Side-chain edits to a nanobody against an archaeal response regulator

The target is a response regulator transcription factor from a Nitrososphaerota archaeon, possibly a single domain of it.

Target sequence: MALDKPRVMIVLEDNDAITNLAGLLWLKSYEVYKASTAEECLSKISELGNRKIHVVIVSQQIALDGRAMLIVNLKRTNGETKILVVADEDTDKTKILDYGADEFTLKPISPENVADKLFMLLTREVVSDNR

Starting nanobody, numbered sequentially along the chain: QVQLQESGGGLVQTGGSLRLSCKASGRISDNARMAWSRQAPGKQREFVASILWSSGSAYYSGSVKGRFTVSRDNAKETVYLQMNDLKPEDSAVYYCAALVALDSDVKVDFEVYWGRGTQVTVSS

The two are predicted to dock like this:
Amino acid sequence: MALDKPRVMIVLEDNDAITNLAGLLWLKSYEVYKASTAEECLSKISELGNRKIHVVIVSQQIALDGRAMLIVNLKRTNGETKILVVADEDTDKTKILDYGADEFTLKPISPENVADKLFMLLTREVVSDNR
Amino acid sequence: QVQLQESGGGLVQTGGSLRLSCKASGRISDNARMAWSRQAPGKQREFVASILWSSGSAYYSGSVKGRFTVSRDNAKETVYLQMNDLKPEDSAVYYCAALVALDSDVKVDFEVYWGRGTQVTVSS
């Protein structure tokens, strides 16, 4: 029996950026969902019911808005969902990880780097709390 | 509606090179992603390389990076895959694809046009 495709949600402000990243992930056998705000992301995850999203890929601005409400809500209600933040190049990555994100990648978005991070998040146990 | 035709496959020895071509029957949309995938017997189809039609930005799987180069010629509506330093594990049917995003409100999906494939066999 073949395993179901991993399900990822791309949460970025720019729909063209979403479509470009999604195309590569689709070619790599991901099932891809989209949202452009934290509220839309949470709403769509709720509507999916028992079809869990395995990884949320989210821009730093959306991830950290409202005292990181998206990260906090995802970890509280969908605790096994991994969170990959697309971070600004000059950001303090420890702050992102401290809110509960599982990993980050730096802008500008590299679809290859995102795919590598997704593979890591889906195939390994969470590294200890220094990450 | 685009039809894709691959050519350039064949038999080559380990360490050799081949160049695959994929010609479209019509105009490729400026926002399309063109891709190469491959399928070996008993395995699932896997991503090899892709190129954004408009910009020429290329992306590669880890297994082929540094050995394969994807390129396109917009005037000829053609995509190429230059394969160097070929290994027996590169043996597969290679498929060209064109991906055009569908307008969807939840799931991101694509209309996909596949070619018929071309066999590449790398001998020891």

All structures and effects on binding described here come from computational prediction rather than laboratory measurement.

The first mutant combines V106E and V108D in the binder's CDR3. V106 rests against target Y33 and V108 against A22, V32, Y33 and K34, and their backbones hydrogen-bond to K34 and V32, respectively. It is predicted to be a far worse binder than the baseline, the best design so far. No reliable complex emerges, perhaps because these close contacts leave carboxylates poorly solvated.

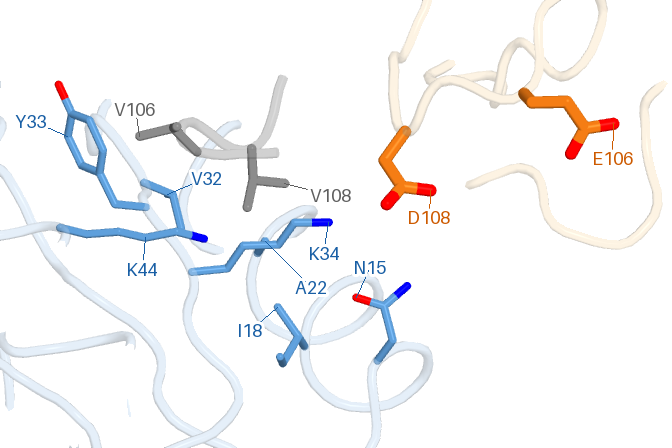
V106E and V108D laid onto the earlier pose near target V32, Y33 and K34, with old side chains gray, new ones orange and target residues blue. Dashes in these pictures mark polar contacts in a single prediction; the text follows the consensus of the predictions, so the two can differ.

L99I and F110Y alter two CDR3 residues, the first touching target W26 and L27, the second A22, G23 and W26. The modelled mutant engages the target less strongly than the baseline. Its placement is uncertain, and either the altered branching or the added hydroxyl might disturb packing against this helix.

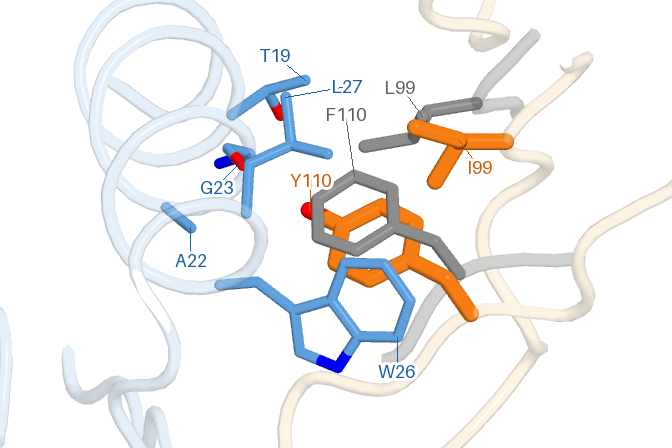
L99I and F110Y near target G23, W26 and L27.

K107R replaces a CDR3 lysine lying against target E31 and Y33. According to the model, it likely has little effect on binding. Arginine keeps both contacts and the positive charge, and the baseline stands.

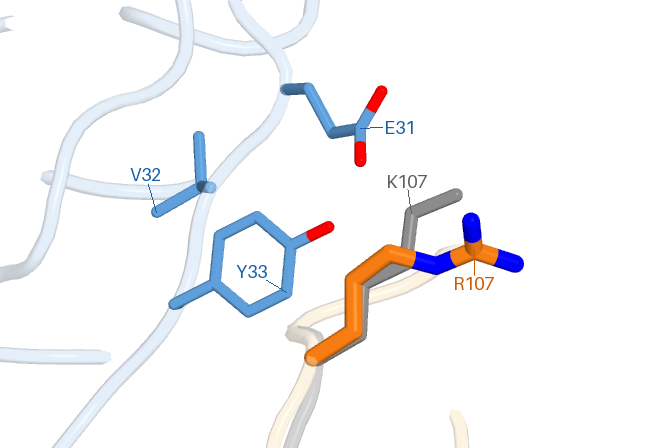
K107R beside target E31 and Y33.

V108Y puts a ring in place of the valine nestled among target A22, V32, Y33 and K34. If the binder acquires it, the complex is expected to be less stable. Tyrosine keeps the backbone bond and reaches target I18 but loses Y33, while binder K107 gains a salt bridge to E31. The site appears to suit a compact side chain better.

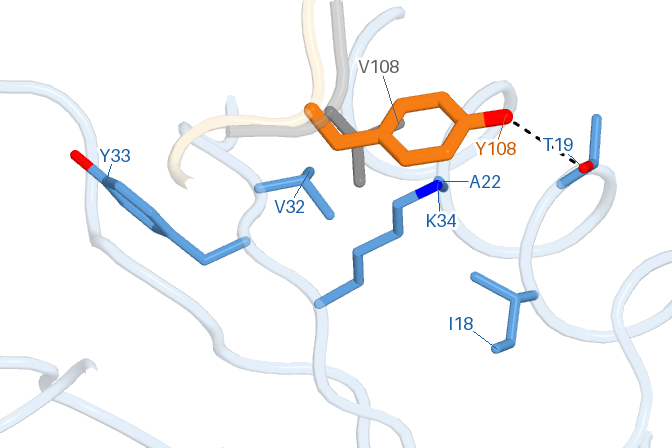
V108Y among target I18, A22, V32 and Y33.

V106Y makes the same exchange at the valine resting on target Y33. The binder carrying it roughly matches the baseline in predicted binding, and the edit is not kept. Tyrosine retains the existing contacts and adds target K44, although binder V108 loses Y33. There seems to be room here for a ring, but no net benefit.

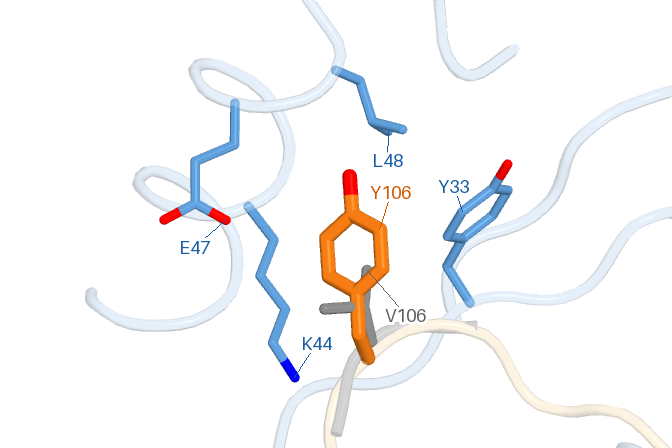
V106Y near target Y33 and K44.

K107E reverses the charge beside target E31 and Y33. This mutant is predicted to be about as good a binder as the baseline, which stays in place. Glutamate still touches Y33 but brings a like charge near E31, and binder Y60 and V108 lose contacts with target E112 and Y33. Charge apparently matters little at this position.

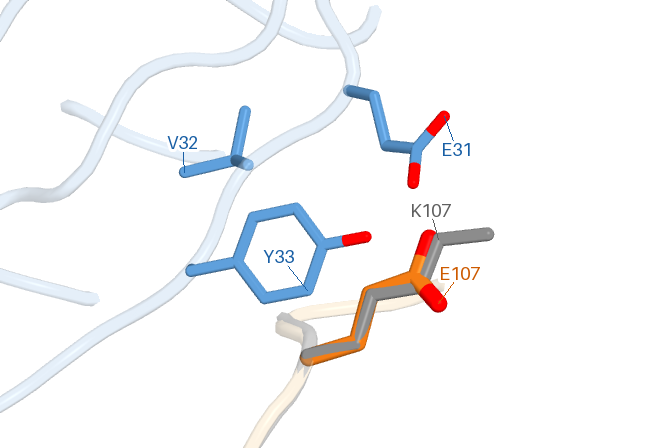
K107E beside target E31 and Y33.

V108D, now on its own, replaces the valine contacting target A22, V32, Y33 and K34. In the model, the mutant engages the target far less strongly than the baseline. No dependable binding arrangement is found, plausibly because a charge is costly to bury beside A22 and V32. This edit could suffice to explain the first mutant's result.

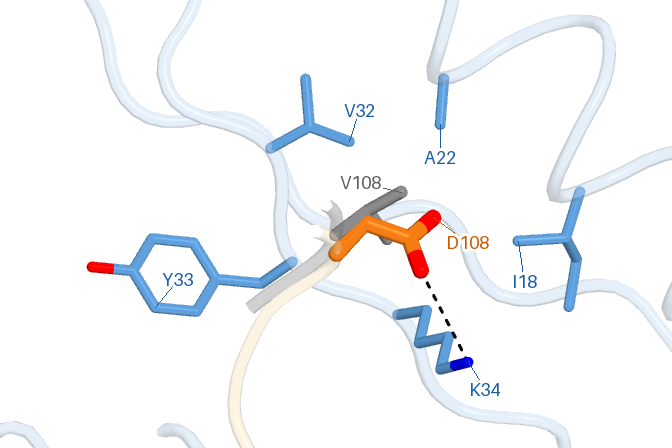
V108D near target A22, V32, Y33 and K34.

Y59M changes a CDR2 tyrosine touching target P111, and V108W enlarges the valine between target A22 and the V32 to K34 strand. The model indicates that the pair likely diminishes binding. Methionine adds target N20, tryptophan trades Y33 for T19, and, among other rearrangements, binder A35 and F47 leave target L27. Excess bulk at 108 would fit the tyrosine result, though Y59M may contribute.

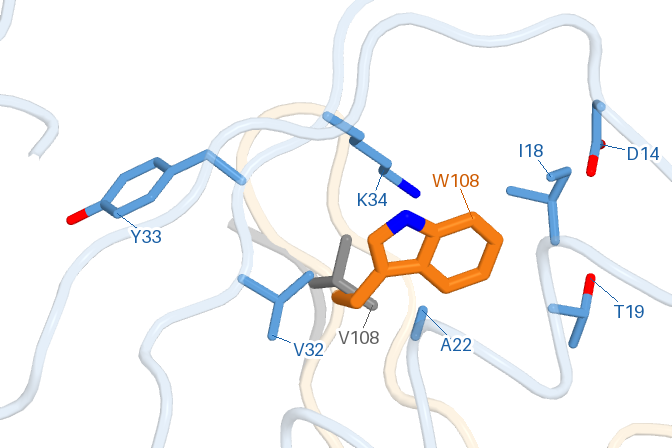
V108W among target T19, A22, V32 and K34.

R33A removes a CDR1 arginine that hydrogen-bonds to target N20 and lies against G23 and L24, while L52F enlarges a CDR2 leucine that only grazes N20. With both edits, the complex is expected to be far less stable. The model cannot place the binder with confidence. Lost hydrogen bonds or crowding by the ring could be responsible.

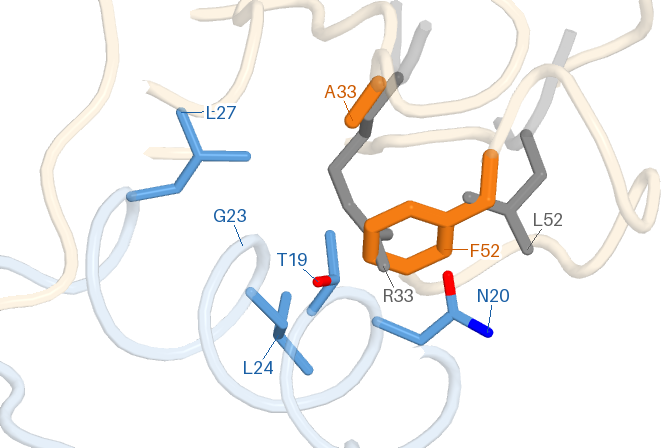
R33A and L52F near target N20, G23 and L24.

S57R changes a CDR2 serine that has no consistent contact with the target. The binder carrying it outperforms the baseline in predicted binding and becomes the new baseline. Arginine finds no stable partner either, and binder D109 loses its hydrogen bond to target W26, so the contacts do not explain the gain.

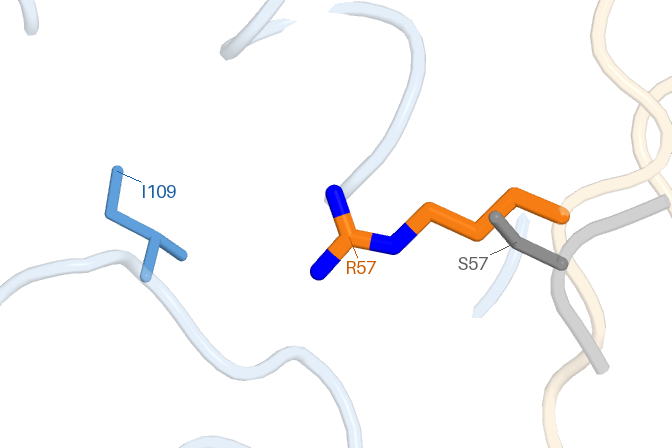
S57R with target I109.

R33Q shortens and neutralizes the CDR1 residue that bonds to target N20 and touches G23 and L24. The mutant is predicted to be a better binder than the baseline, and the edit is carried forward. Glutamine hydrogen-bonds to N20 and the T19 backbone, and the binder shifts. Its S50 now bonds to target N20 and its L52 and S55 meet D16, while A35 and F47 leave target L27. A shorter polar side chain probably lets CDR2 settle against this end of the helix.

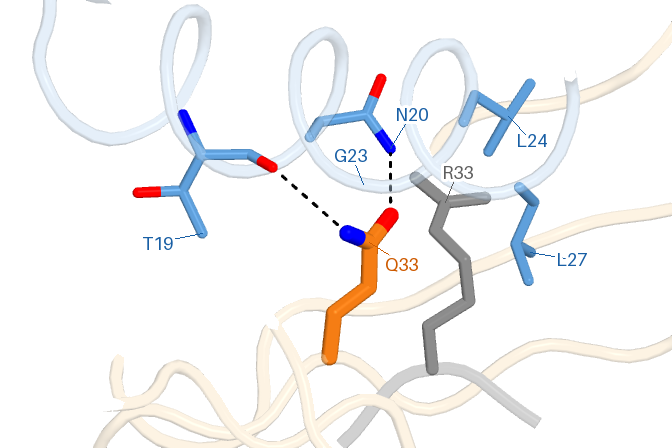
R33Q near target T19, N20, G23 and L24.

L99A trims the CDR3 leucine that now covers target G23 and L27. The modelled mutant engages the target far less strongly than the baseline. Alanine makes no lasting contact, which likely leaves a hydrophobic gap that a regained bond from the binder's D105 backbone to target K44 cannot offset.

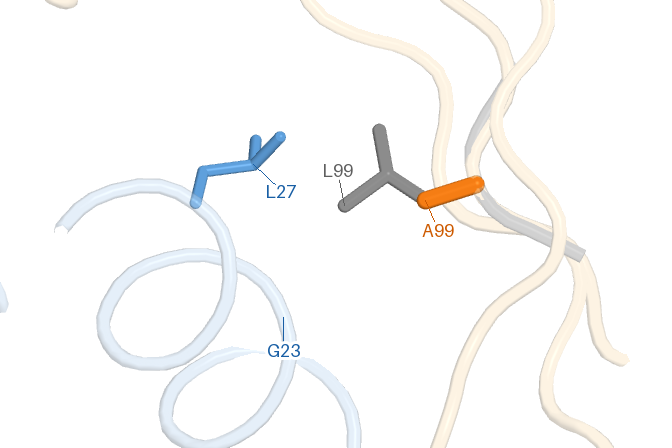
L99A facing target G23 and L27.

R57G removes the CDR2 arginine, which in the present baseline touches target D16 and forms a salt bridge with D14, and F110L replaces the ring against target A22, G23 and W26. By the model's account, the pair likely diminishes binding. Glycine holds no contact and leucine keeps only W26. Either the lost charge pair or the reduced packing could explain the decline.

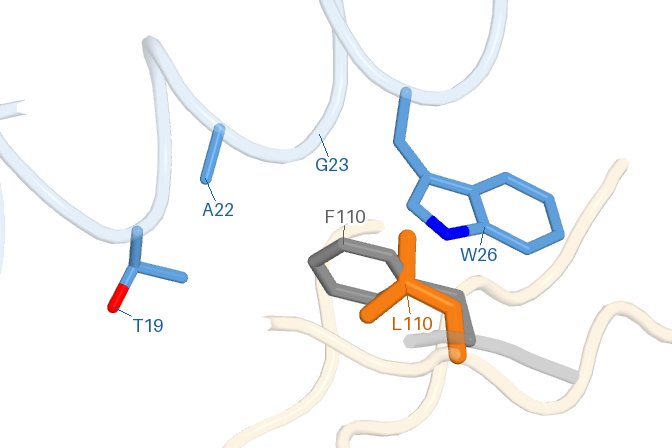
F110L near target A22, G23 and W26.

S50R lengthens the CDR2 serine that hydrogen-bonds to target N20. With this edit, the complex is expected to be less stable. Arginine bonds to both the side chain and backbone of N20, but binder Q33 loses that residue and L52 loses target D16. Despite gains elsewhere, the long side chain seems to displace useful neighbours.

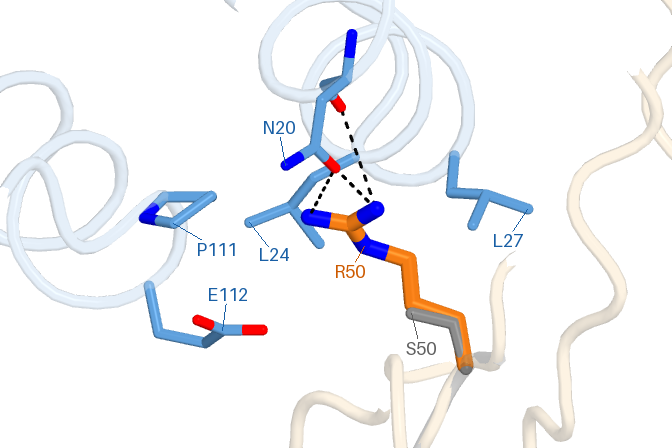
S50R near target N20, L24 and L27, with the old binder laid onto the new pose.

D109L replaces a CDR3 aspartate that, in this baseline, again hydrogen-bonds to target W26. The binder carrying it falls short of the baseline in predicted binding. Leucine only brushes W26, and binder Y59 loses a bond to the target D16 backbone. The indole probably favors a hydrogen-bond acceptor here over another nonpolar group.

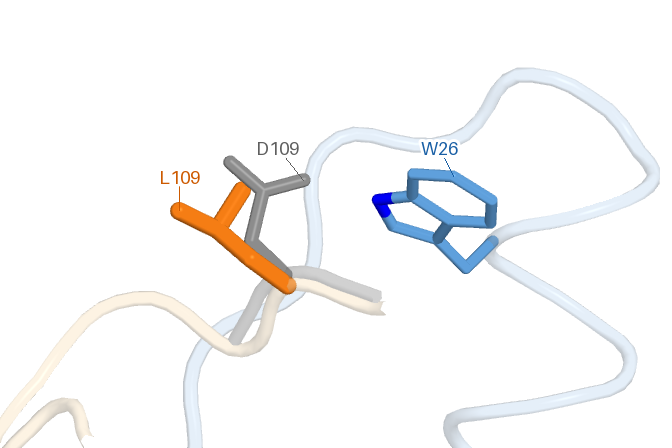
D109L beside target W26.

K107R returns at the lysine against target E31 and Y33, together with V112D, at a CDR3 valine touching target W26 and L27. The mutant is predicted to be a better binder than the baseline, and both edits are kept. Arginine preserves its contacts, aspartate retains only W26, and the binder's D105 backbone bonds to target K44. The earlier neutrality of K107R hints at V112D, but that was a different baseline, and the contacts offer no clear explanation.

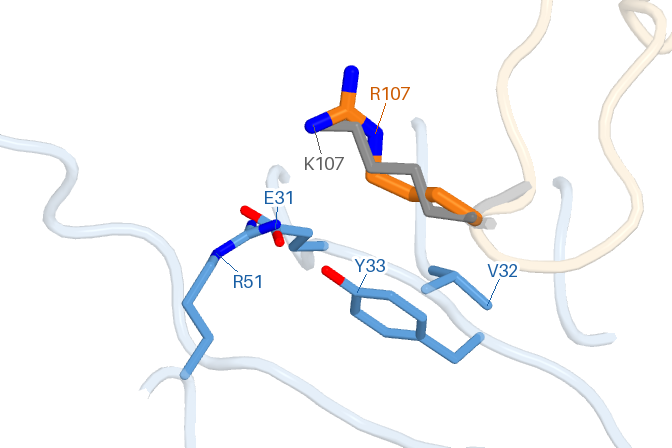
K107R near target E31, V32 and Y33.

V106Y and V108F put rings at two CDR3 valines, both touching target Y33, with V108 also meeting A22, V32 and K34. In the model, this mutant engages the target less strongly than the baseline. Tyrosine stays on Y33, whereas phenylalanine exchanges it for I18, and binder R107 gains a salt bridge to target E31. Since V106Y alone was tolerated earlier, bulk at 108 is the likelier cause.

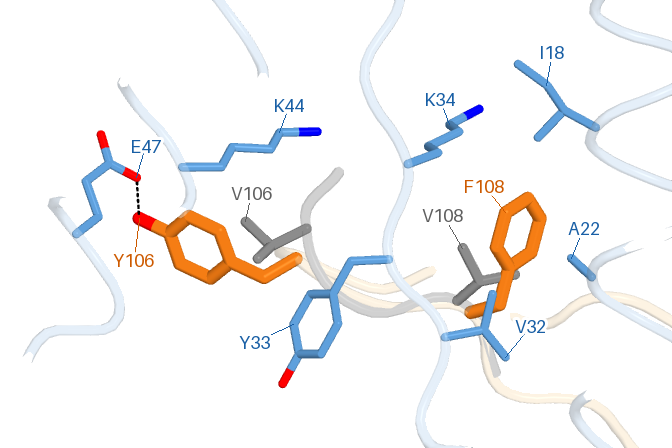
V106Y and V108F near target I18, A22, V32 and Y33.

The best design overall carries R33Q, S57R, K107R and V112D. It has a confidently modelled interface and is predicted to bind far better than the starting nanobody.

Final sequence: QVQLQESGGGLVQTGGSLRLSCKASGRISDNAQMAWSRQAPGKQREFVASILWSSGRAYYSGSVKGRFTVSRDNAKETVYLQMNDLKPEDSAVYYCAALVALDSDVRVDFEDYWGRGTQVTVSS

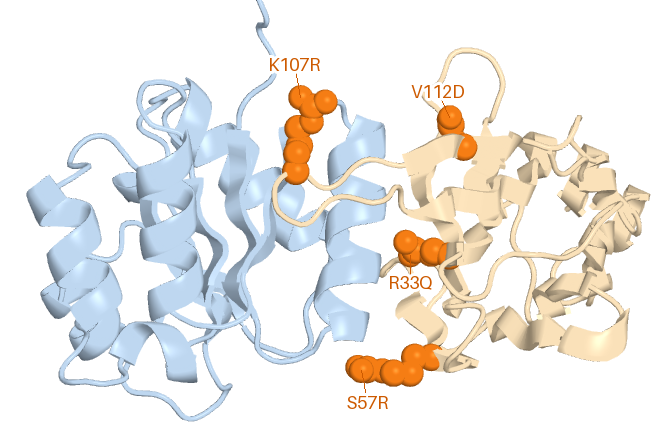
The final complex, with the target pale blue, the binder pale orange and side chains that differ from the start as orange spheres.

For this target, the predictions favor a binder whose CDR3 supplies well-fitted hydrophobic side chains: leucine at 99 over target G23 and L27, and valine at 108 against A22 and the V32 to K34 strand, with its backbone bonded to V32. Phenylalanine at 110 is worth keeping, although it was only changed alongside other edits, and aspartate at 109 provides an acceptor for target W26. Around target N20, they favor modest polar residues, glutamine at binder position 33 and serine at 50, with arginine at 57 pairing with target D14 and D16 in the final model. Binder positions 106 and 107 are more permissive, and aspartate at 112 is favored at least alongside R107. The edits to avoid are a negative charge or an aromatic ring at 108, truncation at 99, arginine at 50 and leucine at 109.